# Shaping an antibody against a jacalin-type lectin domain

We start with an antibody Fv set against a jacalin-type lectin domain-containing protein from Sordariales.

Target: MRFSPTLLLLSLTTLATAAIWPQSFWASTHQIGGSGGTPFTLVAEYGTYVQRIRFCWNDNYLRGIRLTYRNGVQVVTGREEGSCNSYTLNEAKTELIRSMTLWGDGKGSKAGRVKFVTSLGVTYDVGKKDTNGQESFQMDVGSGVLLGFIGRSGLDIDKLSPVFLRSGL

Starting design: VH: EVQLVQSGAEVKKPGASVKVSCKASGYTFTDYYMYWVRQAPGQGLEWIGEIIPEDGRTNFNEKFKSRATLTVDTSTSTAYLELSSLRSEDTAVYYCARAGNETYWGQGTLVTVSS VL: DIQMTQSPSSLSASVGDRVTITCKASQNIYTTLAWFQQKPGKAPKGLIRSASTLLSGVPSRFSGSGSGTDFTLTISSLQPEDFATYYCQQVSGGVRTFGQGTKVEIK

Predicted starting complex, target first:
């Protein structure tokens, strides 16, 4: 065998992966959720950004994420099962994310809810319905340009943080 | 396998409209943008615009914005380009293409505009 | 709109030659550039996305490089099936634009 399973995975990852935005361009991140699953990085290739966001969830936590970047590339983590909702940022009106808050699931095991508000006054709010008193964090949205998400996932979204392009660029 | 199958060739007079269809299969139609490109005889490729099938939102090359309409029918997984007020310079092959990690193209539809 | 300028507009080459095609953007597009191949009477075919990422099924003799405004498509050893017209496309802005094309002909 020319590659071990680990080496093959790394080779395929490096061959298939264009360079993402370097971390020096990222606003501060804060991961919320638990320690299950395996790490993921769903961050835009250098120069592009998230145009469309889809979360899927059940009554208890977030299940899956699909992102569409402006260059057409799509990435998925977790499972697209349960209730799903998508939002497309308005390219023509230069729509930005003004604020974003994430919640845990109330048990320290998964990401539970995501809410963001855009510069056009649109609210996107999905996930576990009753999150009063649960761990939450209002994320650093930087310039308001969403580059993607990092965290941990498996069958569900175990841990999650947005990655925004930092201010002043 | 991803396939985009376009409607057949059209012959039109100046001032008329044309509507080209693009039927998609082999993927979840609402998950990907569809864009339209044309190519006049002996010329290069020209981007017309794009549509997001899930919500119908569009974005256009300014050159076409006043005359082009992009629509979808999600129940049949079909995208449409309508171009109005046709002129002889609109003679071209019109392609649909699905954006994504790879781009897939329809076979093209020749539209001929002559008096 | 972002203008894309290809050079040369055409070239003649022999099987086995190294062929280089350039594409220049009117403003910084980072790495958001694709390359396409088109043979007469056929739809275009994707070769490269994001300046340097080879698409599935594309022979390894094709490579792309560049960032910012200057981009290059290279065919390391031209084959008979590579005679075609090549287009770059920027996908950075809200409007996508193609270069005018480069026709590669057999000498």
């Amino acid at each position: 065998m020319r590659f071990s399973p680990t080496l093959l995975l790394l080779s395929l990852t490096t061959l298939a992966t264009a360079a993402i935005w370097p971390q020096s361009f990222w606003a501060s991140t804060h991961q919320i959720g638990g320690s299950g699953g395996t790490p993921f990085t769903l961050v835009a290739e250098y120069g592009t950004y998230v145009q469309r966001i889809r979360f899927c969830w059940n009554d208890n936590y977030l299940r899956g994420i699909r992102l569409t970047y402006r260059n057409g590339v799509q990435v998925v983590t977790g499972r697209e099962e349960g209730s799903c909702n998508s939002y497309t940022l308005n390219e023509a009106k230069t729509e930005l994310i003004r604020s974003m808050t994430l919640w845990g699931d109330g048990k320290g095991s998964k990401a539970g809810r995501v809410k963001f508000v855009t510069s056009l006054g649109v609210t996107y709010d999905v996930g576990k319905k009753d999150t009063n008193g649960q761990e939450s964090f209002q994320m650093d949205v930087g310039s308001g340009v969403l580059l993607g998400f990092i965290g941990r996932s498996g069958l569900d979204i175990d841990k999650l943080s947005p990655v925004f392009l930092r201010s002043g660029l | 396998e991803v396939q985009l199958v376009q409607s057949g060739a059209e012959v039109k007079k100046p001032g008329a409209s044309v509507k080209v269809s693009c039927k998609a299969s082999g993927y979840t139609f609402t998950d990907y943008y569809m864009y339209w490109v044309r190519q006049a005889p002996g010329q290069g490729l020209e981007w017309i615009g794009e549509i997001i099938p899930e919500d119908g939102r569009t974005n256009f090359n300014e050159k076409f914005k006043s005359r082009a309409t992009l629509t979808v029918d999600t129940s049949t997984s079909t995208a449409y380009l309508e171009l109005s007020s046709l002129r002889s310079e609109d003679t071209a092959v019109y392609y649909c293409a699905r954006a994504g990690n790879e781009t897939y193209w329809g076979q093209g539809t020749l539209v001929t505009v002559s008096s | 709109d972002i203008q894309m300028t290809q050079s040369p507009s055409s070239l003649s080459a022999s099987v086995g030659d190294r062929v280089t095609i350039t594409c220049k953007a009117s403003q910084n597009i980072y790495t958001t550039l694709a390359w396409f191949q088109q043979k007469p009477g056929k739809a275009p075919k994707g070769l490269i996305r994001s300046a340097s990422t080879l698409l599935s099924g594309v022979p390894s003799r094709f490579s792309g490089s560049g960032s910012g405004t200057d981009f290059t498509l290279t065919i390391s050893s031209l084959q008979p099936e590579d005679f075609a017209t090549y287009y770059c496309q920027q996908v950075s802005g809200g409007v996508r634009t193609f270069g005018q094309g480069t026709k590669v002909e057999i000498k």

Every structure and binding effect here comes from computation, with nothing measured. H: and L: mark the antibody's heavy and light chains, and unprefixed residues belong to the target. Numbering runs sequentially along each chain.

The heavy chain meets the target's strands, pairing H:D31 with R54 and R66, and H:E54 with R52. The light chain lies along the loop from E45 to T48. Both converge on R70, which forms a salt bridge with H:E50 and hydrogen bonds with CDR-L3.

## 1. L:R49Y

Let's begin in the framework, where L:R49 forms a salt bridge with E45 and rests against V73. With tyrosine in its place, predicted binding falls sharply, and no reliable pose emerges. Tyrosine cannot balance the charge of E45, so the lost ion pair is a likely cause. We keep arginine.

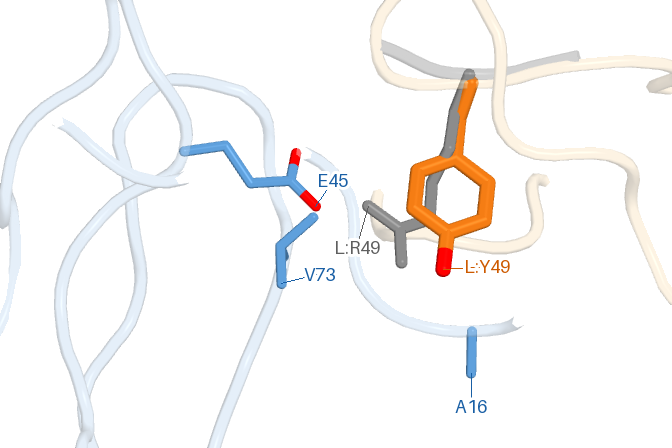
L:R49Y laid onto the earlier pose near E45 and V73, with the old side chain gray, the new one orange and target residues blue. Here and below, any dashes link polar atoms that lie close in one sampled model; the text goes by what most predictions agree on, which may be fewer bonds.

## 2. H:A99L

In CDR-H3, H:A99 only grazes G72. The H:A99L variant is predicted to bind more strongly. Leucine settles against G72, and L:T31 gains a backbone hydrogen bond with Y46. Glycine leaves room beside it, which a medium-sized aliphatic side chain plausibly fills. This becomes the best design so far.

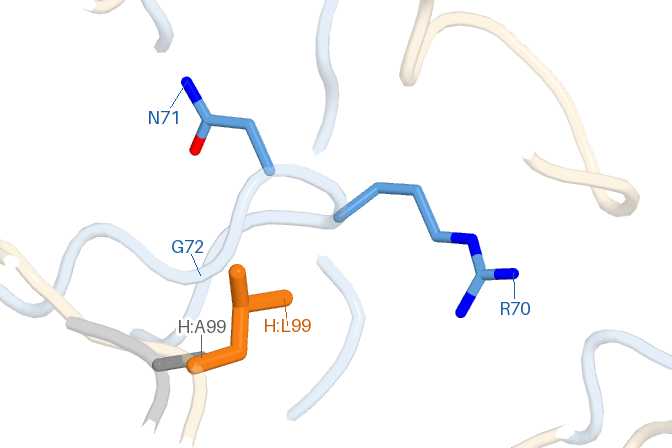
H:A99L beside R70, N71 and G72.

## 3. L:R96L

L:R96, in CDR-L3, hydrogen-bonds to the backbone of R70, bringing like charges together. With leucine, expected affinity is essentially unaltered. Leucine makes no lasting contact, and L:G93 loses its bond to R70, while L:V91 reaches R70 and H:E54 bonds to S86. Relief from repulsion may offset the lost bonds. Arginine stays.

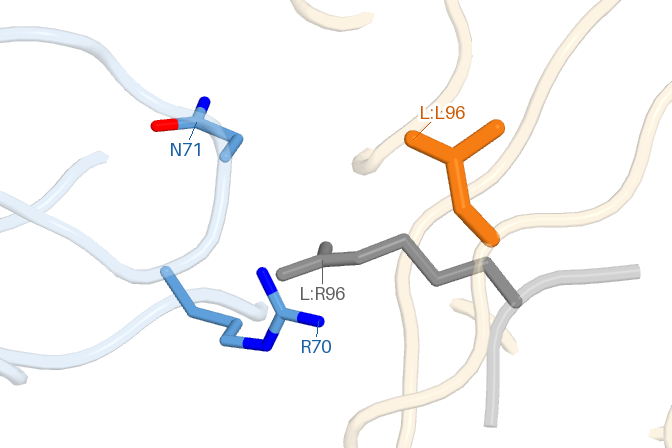
L:R96L near R70 and N71.

## 4. H:I52R

Over in CDR-H2, H:I52 leans on T88. With H:I52R in place, modelled binding drops steeply, leaving no dependable pose. We can only infer why: a long, positive side chain probably fits poorly so near the target's own R52. We discard it.

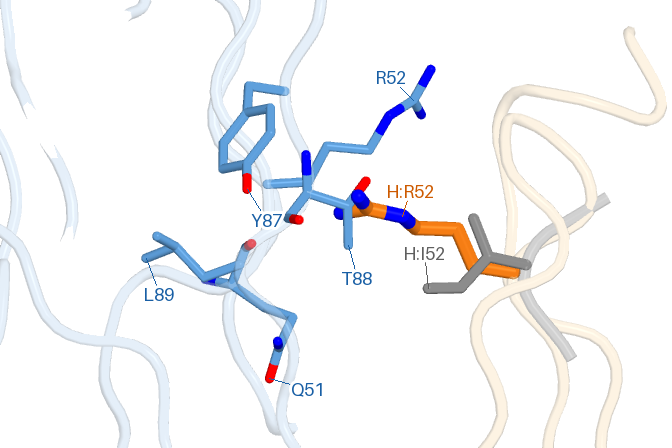
H:I52R laid onto the earlier pose near Q51, R52 and T88.

## 5. H:N101S

H:N101, in CDR-H3, lies against V73 and hydrogen-bonds to the backbone of Q74. The serine variant is expected to bind about as strongly. The shorter side chain merely brushes both residues, suggesting that asparagine's contacts add little overall. With nothing gained, we retain asparagine.

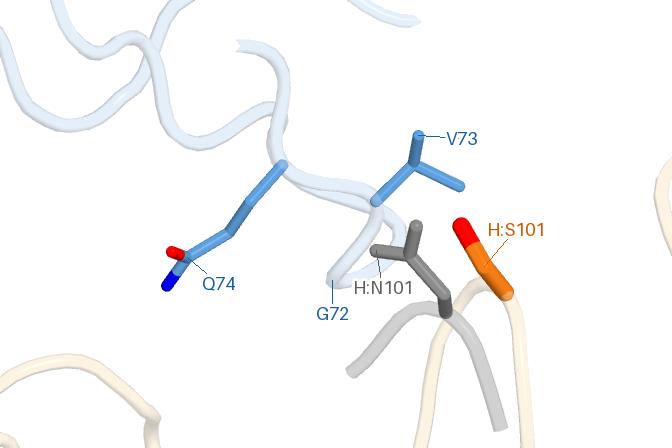
H:N101S beside V73 and Q74.

## 6. H:L99I

Now we swap the leucine against G72 for its isomer. Predicted affinity for H:L99I is about the same. Isoleucine touches N71 and G72 only lightly, so size and nonpolar character may matter more than exact packing. Leucine remains.

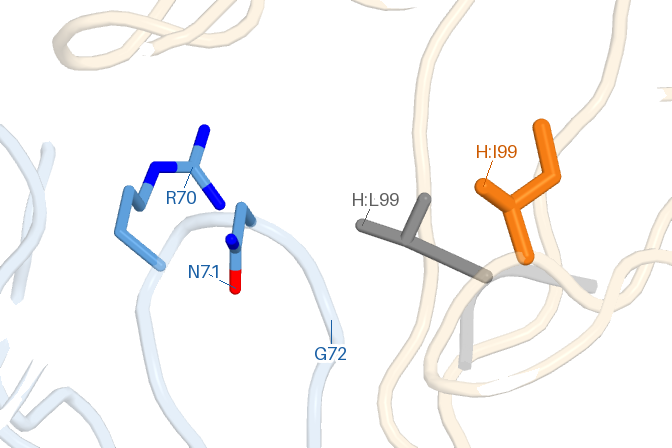
H:L99I near N71 and G72.

## 7. L:S50Y

In CDR-L2, L:S50 hydrogen-bonds to E45. With tyrosine there, computed binding falls a long way, and the antibody finds no convincing pose. Both residues have a hydroxyl, but tyrosine holds it much farther out, on a ring that probably crowds the site. We keep serine.

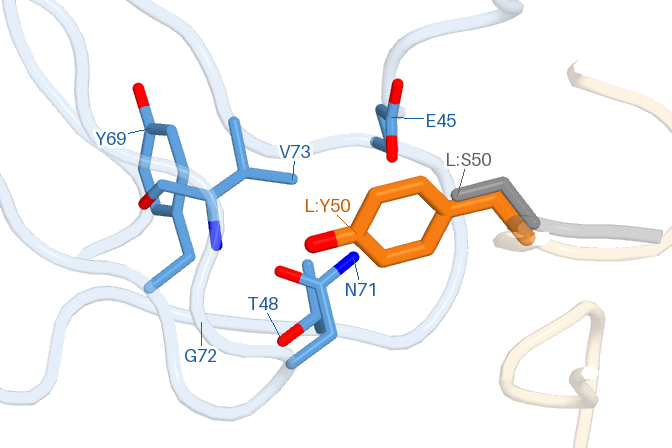
L:S50Y laid onto the earlier pose near E45, T48 and N71.

## 8. H:L99D

Next, aspartate replaces the leucine that contacts G72. The H:L99D variant is predicted to bind far less strongly. The antibody adopts a different pose, with the aspartate forming a salt bridge to R166. At the original site, G72 offers no charge to compensate a buried carboxylate, which may explain the move. We leave this one behind.

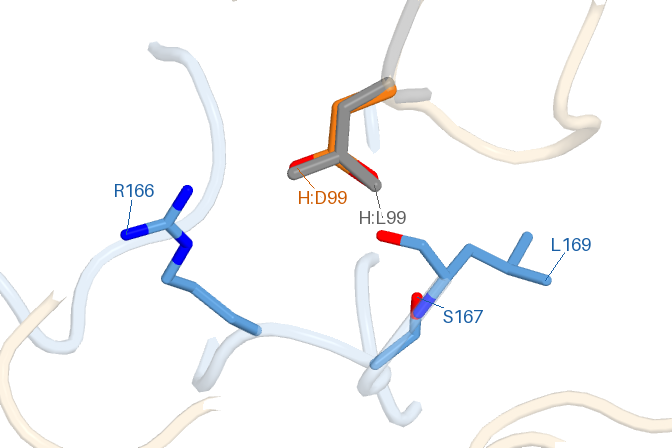
H:L99D near R166, S167 and L169, with the old binder laid onto the new pose.

## 9. L:G94R

L:G94, in CDR-L3, uses its backbone to hydrogen-bond with R70 and E91. With arginine, expected affinity hardly changes. The bond to R70 survives, and the side chain lies along E91 and A92. H:R57 gains a salt bridge with E95 and L:S50 a bond to N71, but the bonds from this position to E91 and from L:G93 to R70 disappear. Gains and losses seem to cancel, and glycine stays.

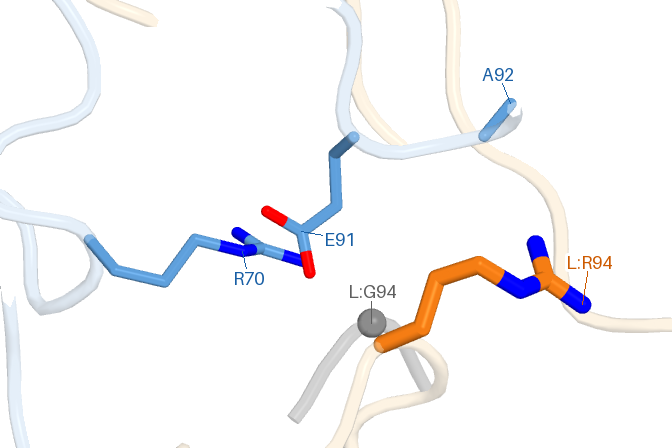
L:G94R beside R70, E91 and A92.

## 10. H:R57K

H:R57, in CDR-H2, rests on T88 and hydrogen-bonds to its backbone. With H:R57K in place, predicted binding rises. Lysine keeps the same charge and the same interactions, so the contacts don't explain the gain. We carry it forward with H:A99L as the best design so far.

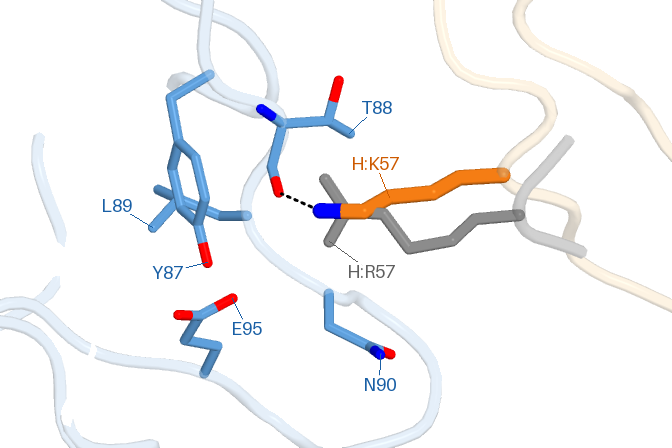
H:R57K near Y87, T88 and E95.

## 11. L:S50Y

Tyrosine again replaces the serine bonded to E45, now with H:K57 present. The variant is expected to bind far less strongly, once more without a trustworthy pose. The repeat suggests a local problem of fit that the heavy-chain substitution cannot rescue. Serine stays.

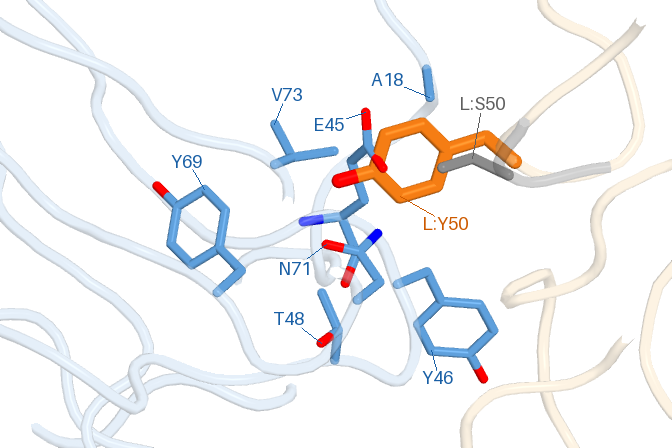
L:S50Y laid onto the earlier pose near E45, Y46 and T48.

## 12. L:G94I

We return to L:G94 and its backbone bonds with R70 and E91. With isoleucine, predicted affinity is reduced. It holds the bond to R70 but trades the one to E91 for packing. Arginine made a similar trade without penalty, perhaps because a flexible, positive chain suits this acidic neighbor better than a branched, nonpolar one. We retain glycine.

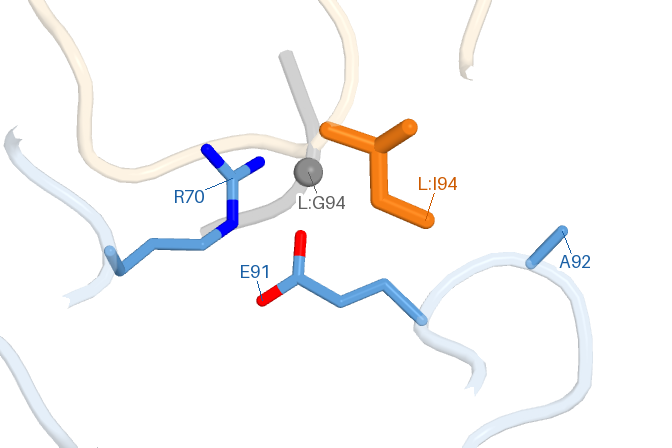
L:G94I beside R70, E91 and A92.

## 13. H:I52V

H:I52 now touches both R52 and T88, and valine shortens it by one carbon. With H:I52V in place, modelled binding rises. Valine keeps the R52 contact and releases T88. Elsewhere, L:T31 packs against Y46 and L:V91 against R70, while H:D31 loses its salt bridge with R66. Taken with the arginine result, this suggests a tight spot where a smaller residue lets the antibody seat better. Valine joins the best design so far.

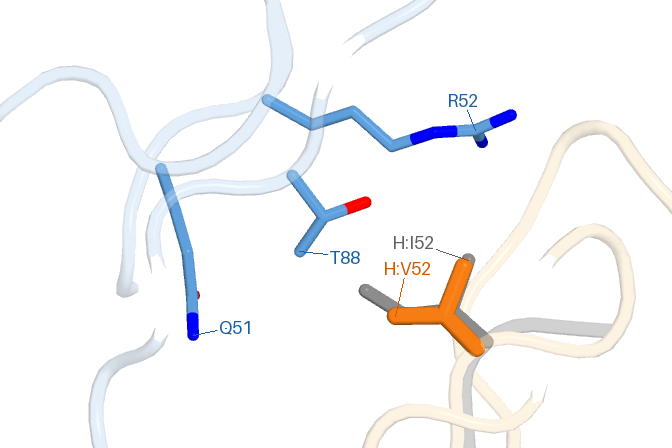
H:I52V near Q51, R52 and T88.

## 14. H:Y33F

In CDR-H1, H:Y33 hydrogen-bonds to Q51 and lies against Q51 and T68. The phenylalanine variant is predicted to bind about as strongly. Its ring keeps that packing and adds R52, although the L:T31 packing on Y46 and the L:V91 contact with R70 fade. The hydroxyl appears dispensable, but removing it brings no advantage, so tyrosine stays.

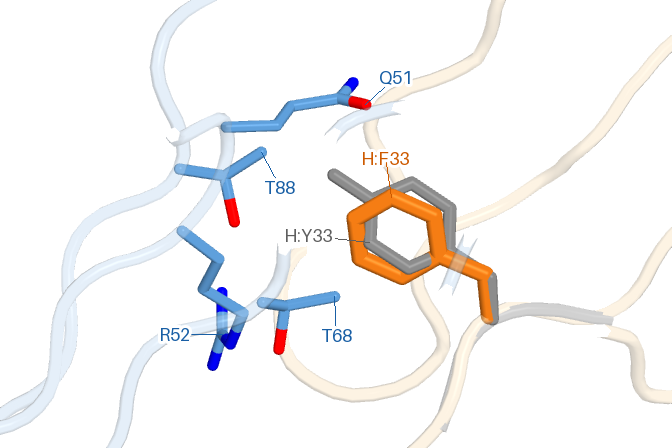
H:Y33F among Q51, R52 and T68.

## 15. H:L99Y

In the current design, H:L99 only skims N71 and G72. With tyrosine, expected affinity declines. The ring scarcely reaches G72. H:N59 gains contact with A92 and L:R96 with R70, but H:D55 loses a hydrogen bond to T88, and L:T31 and L:V91 lose their packing on Y46 and R70. The extra bulk may shift the interface without filling it. We keep leucine.

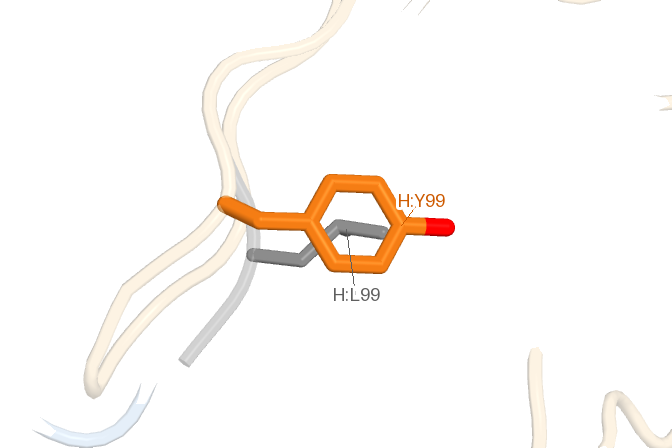
H:L99Y, with no target residue close enough to be drawn.

## 16. L:R96M

Methionine replaces L:R96, which still bonds to the backbone of R70 despite their like charges. With L:R96M in place, predicted binding stays level. Methionine just brushes R70, and H:Y33 gains contact with R52. As with leucine, losing both the bond and the repulsion may come out even. Arginine remains.

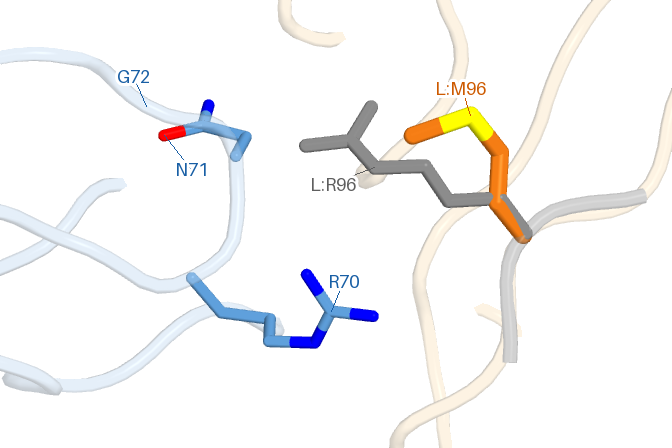
L:R96M near R70, N71 and G72.

## What this target wants

The best design overall is H:I52V/H:R57K/H:A99L, from variant 13. It has a confidently modelled interface and is predicted to bind far more strongly than the start.

Final design: VH: EVQLVQSGAEVKKPGASVKVSCKASGYTFTDYYMYWVRQAPGQGLEWIGEIVPEDGKTNFNEKFKSRATLTVDTSTSTAYLELSSLRSEDTAVYYCARLGNETYWGQGTLVTVSS VL: DIQMTQSPSSLSASVGDRVTITCKASQNIYTTLAWFQQKPGKAPKGLIRSASTLLSGVPSRFSGSGSGTDFTLTISSLQPEDFATYYCQQVSGGVRTFGQGTKVEIK

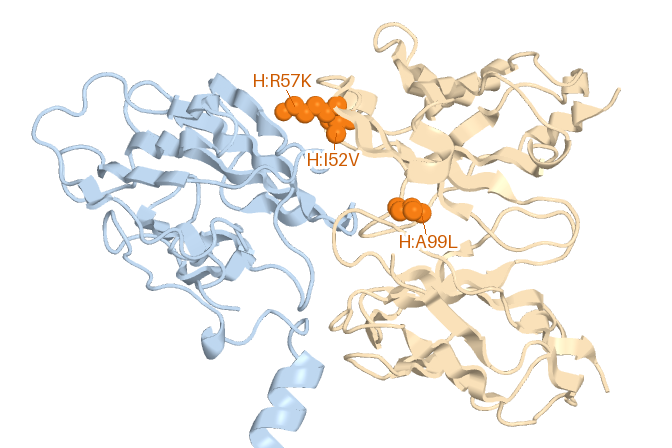
The final complex, with the target pale blue, the binder pale orange and side chains that differ from the start as orange spheres.

So what do the predictions favor? Around E45, they favor a positive partner at L:49 and a small hydrogen-bonding residue at L:50. Tyrosine at either position is very costly.

In the heavy chain, they favor compact valine at H:52 beside R52, lysine at H:57 against T88, and leucine or isoleucine at H:99 near G72. Avoid arginine at H:52, and aspartate or tyrosine at H:99.

Other positions look more forgiving. H:33 accepts either aromatic ring tried, H:101 accepts serine, and L:96 accepts leucine or methionine. L:94 tolerates glycine or arginine, while isoleucine is disfavored.

Finally, the modelled interface keeps H:D31, H:E50 and H:E54 paired with R54, R70 and R52, and L:Y30 against W21, Y46 and G47. These were never varied, so their individual worth is unknown. Within that frame, the predictions favor modest adjustments of side-chain size that preserve the charge pairing.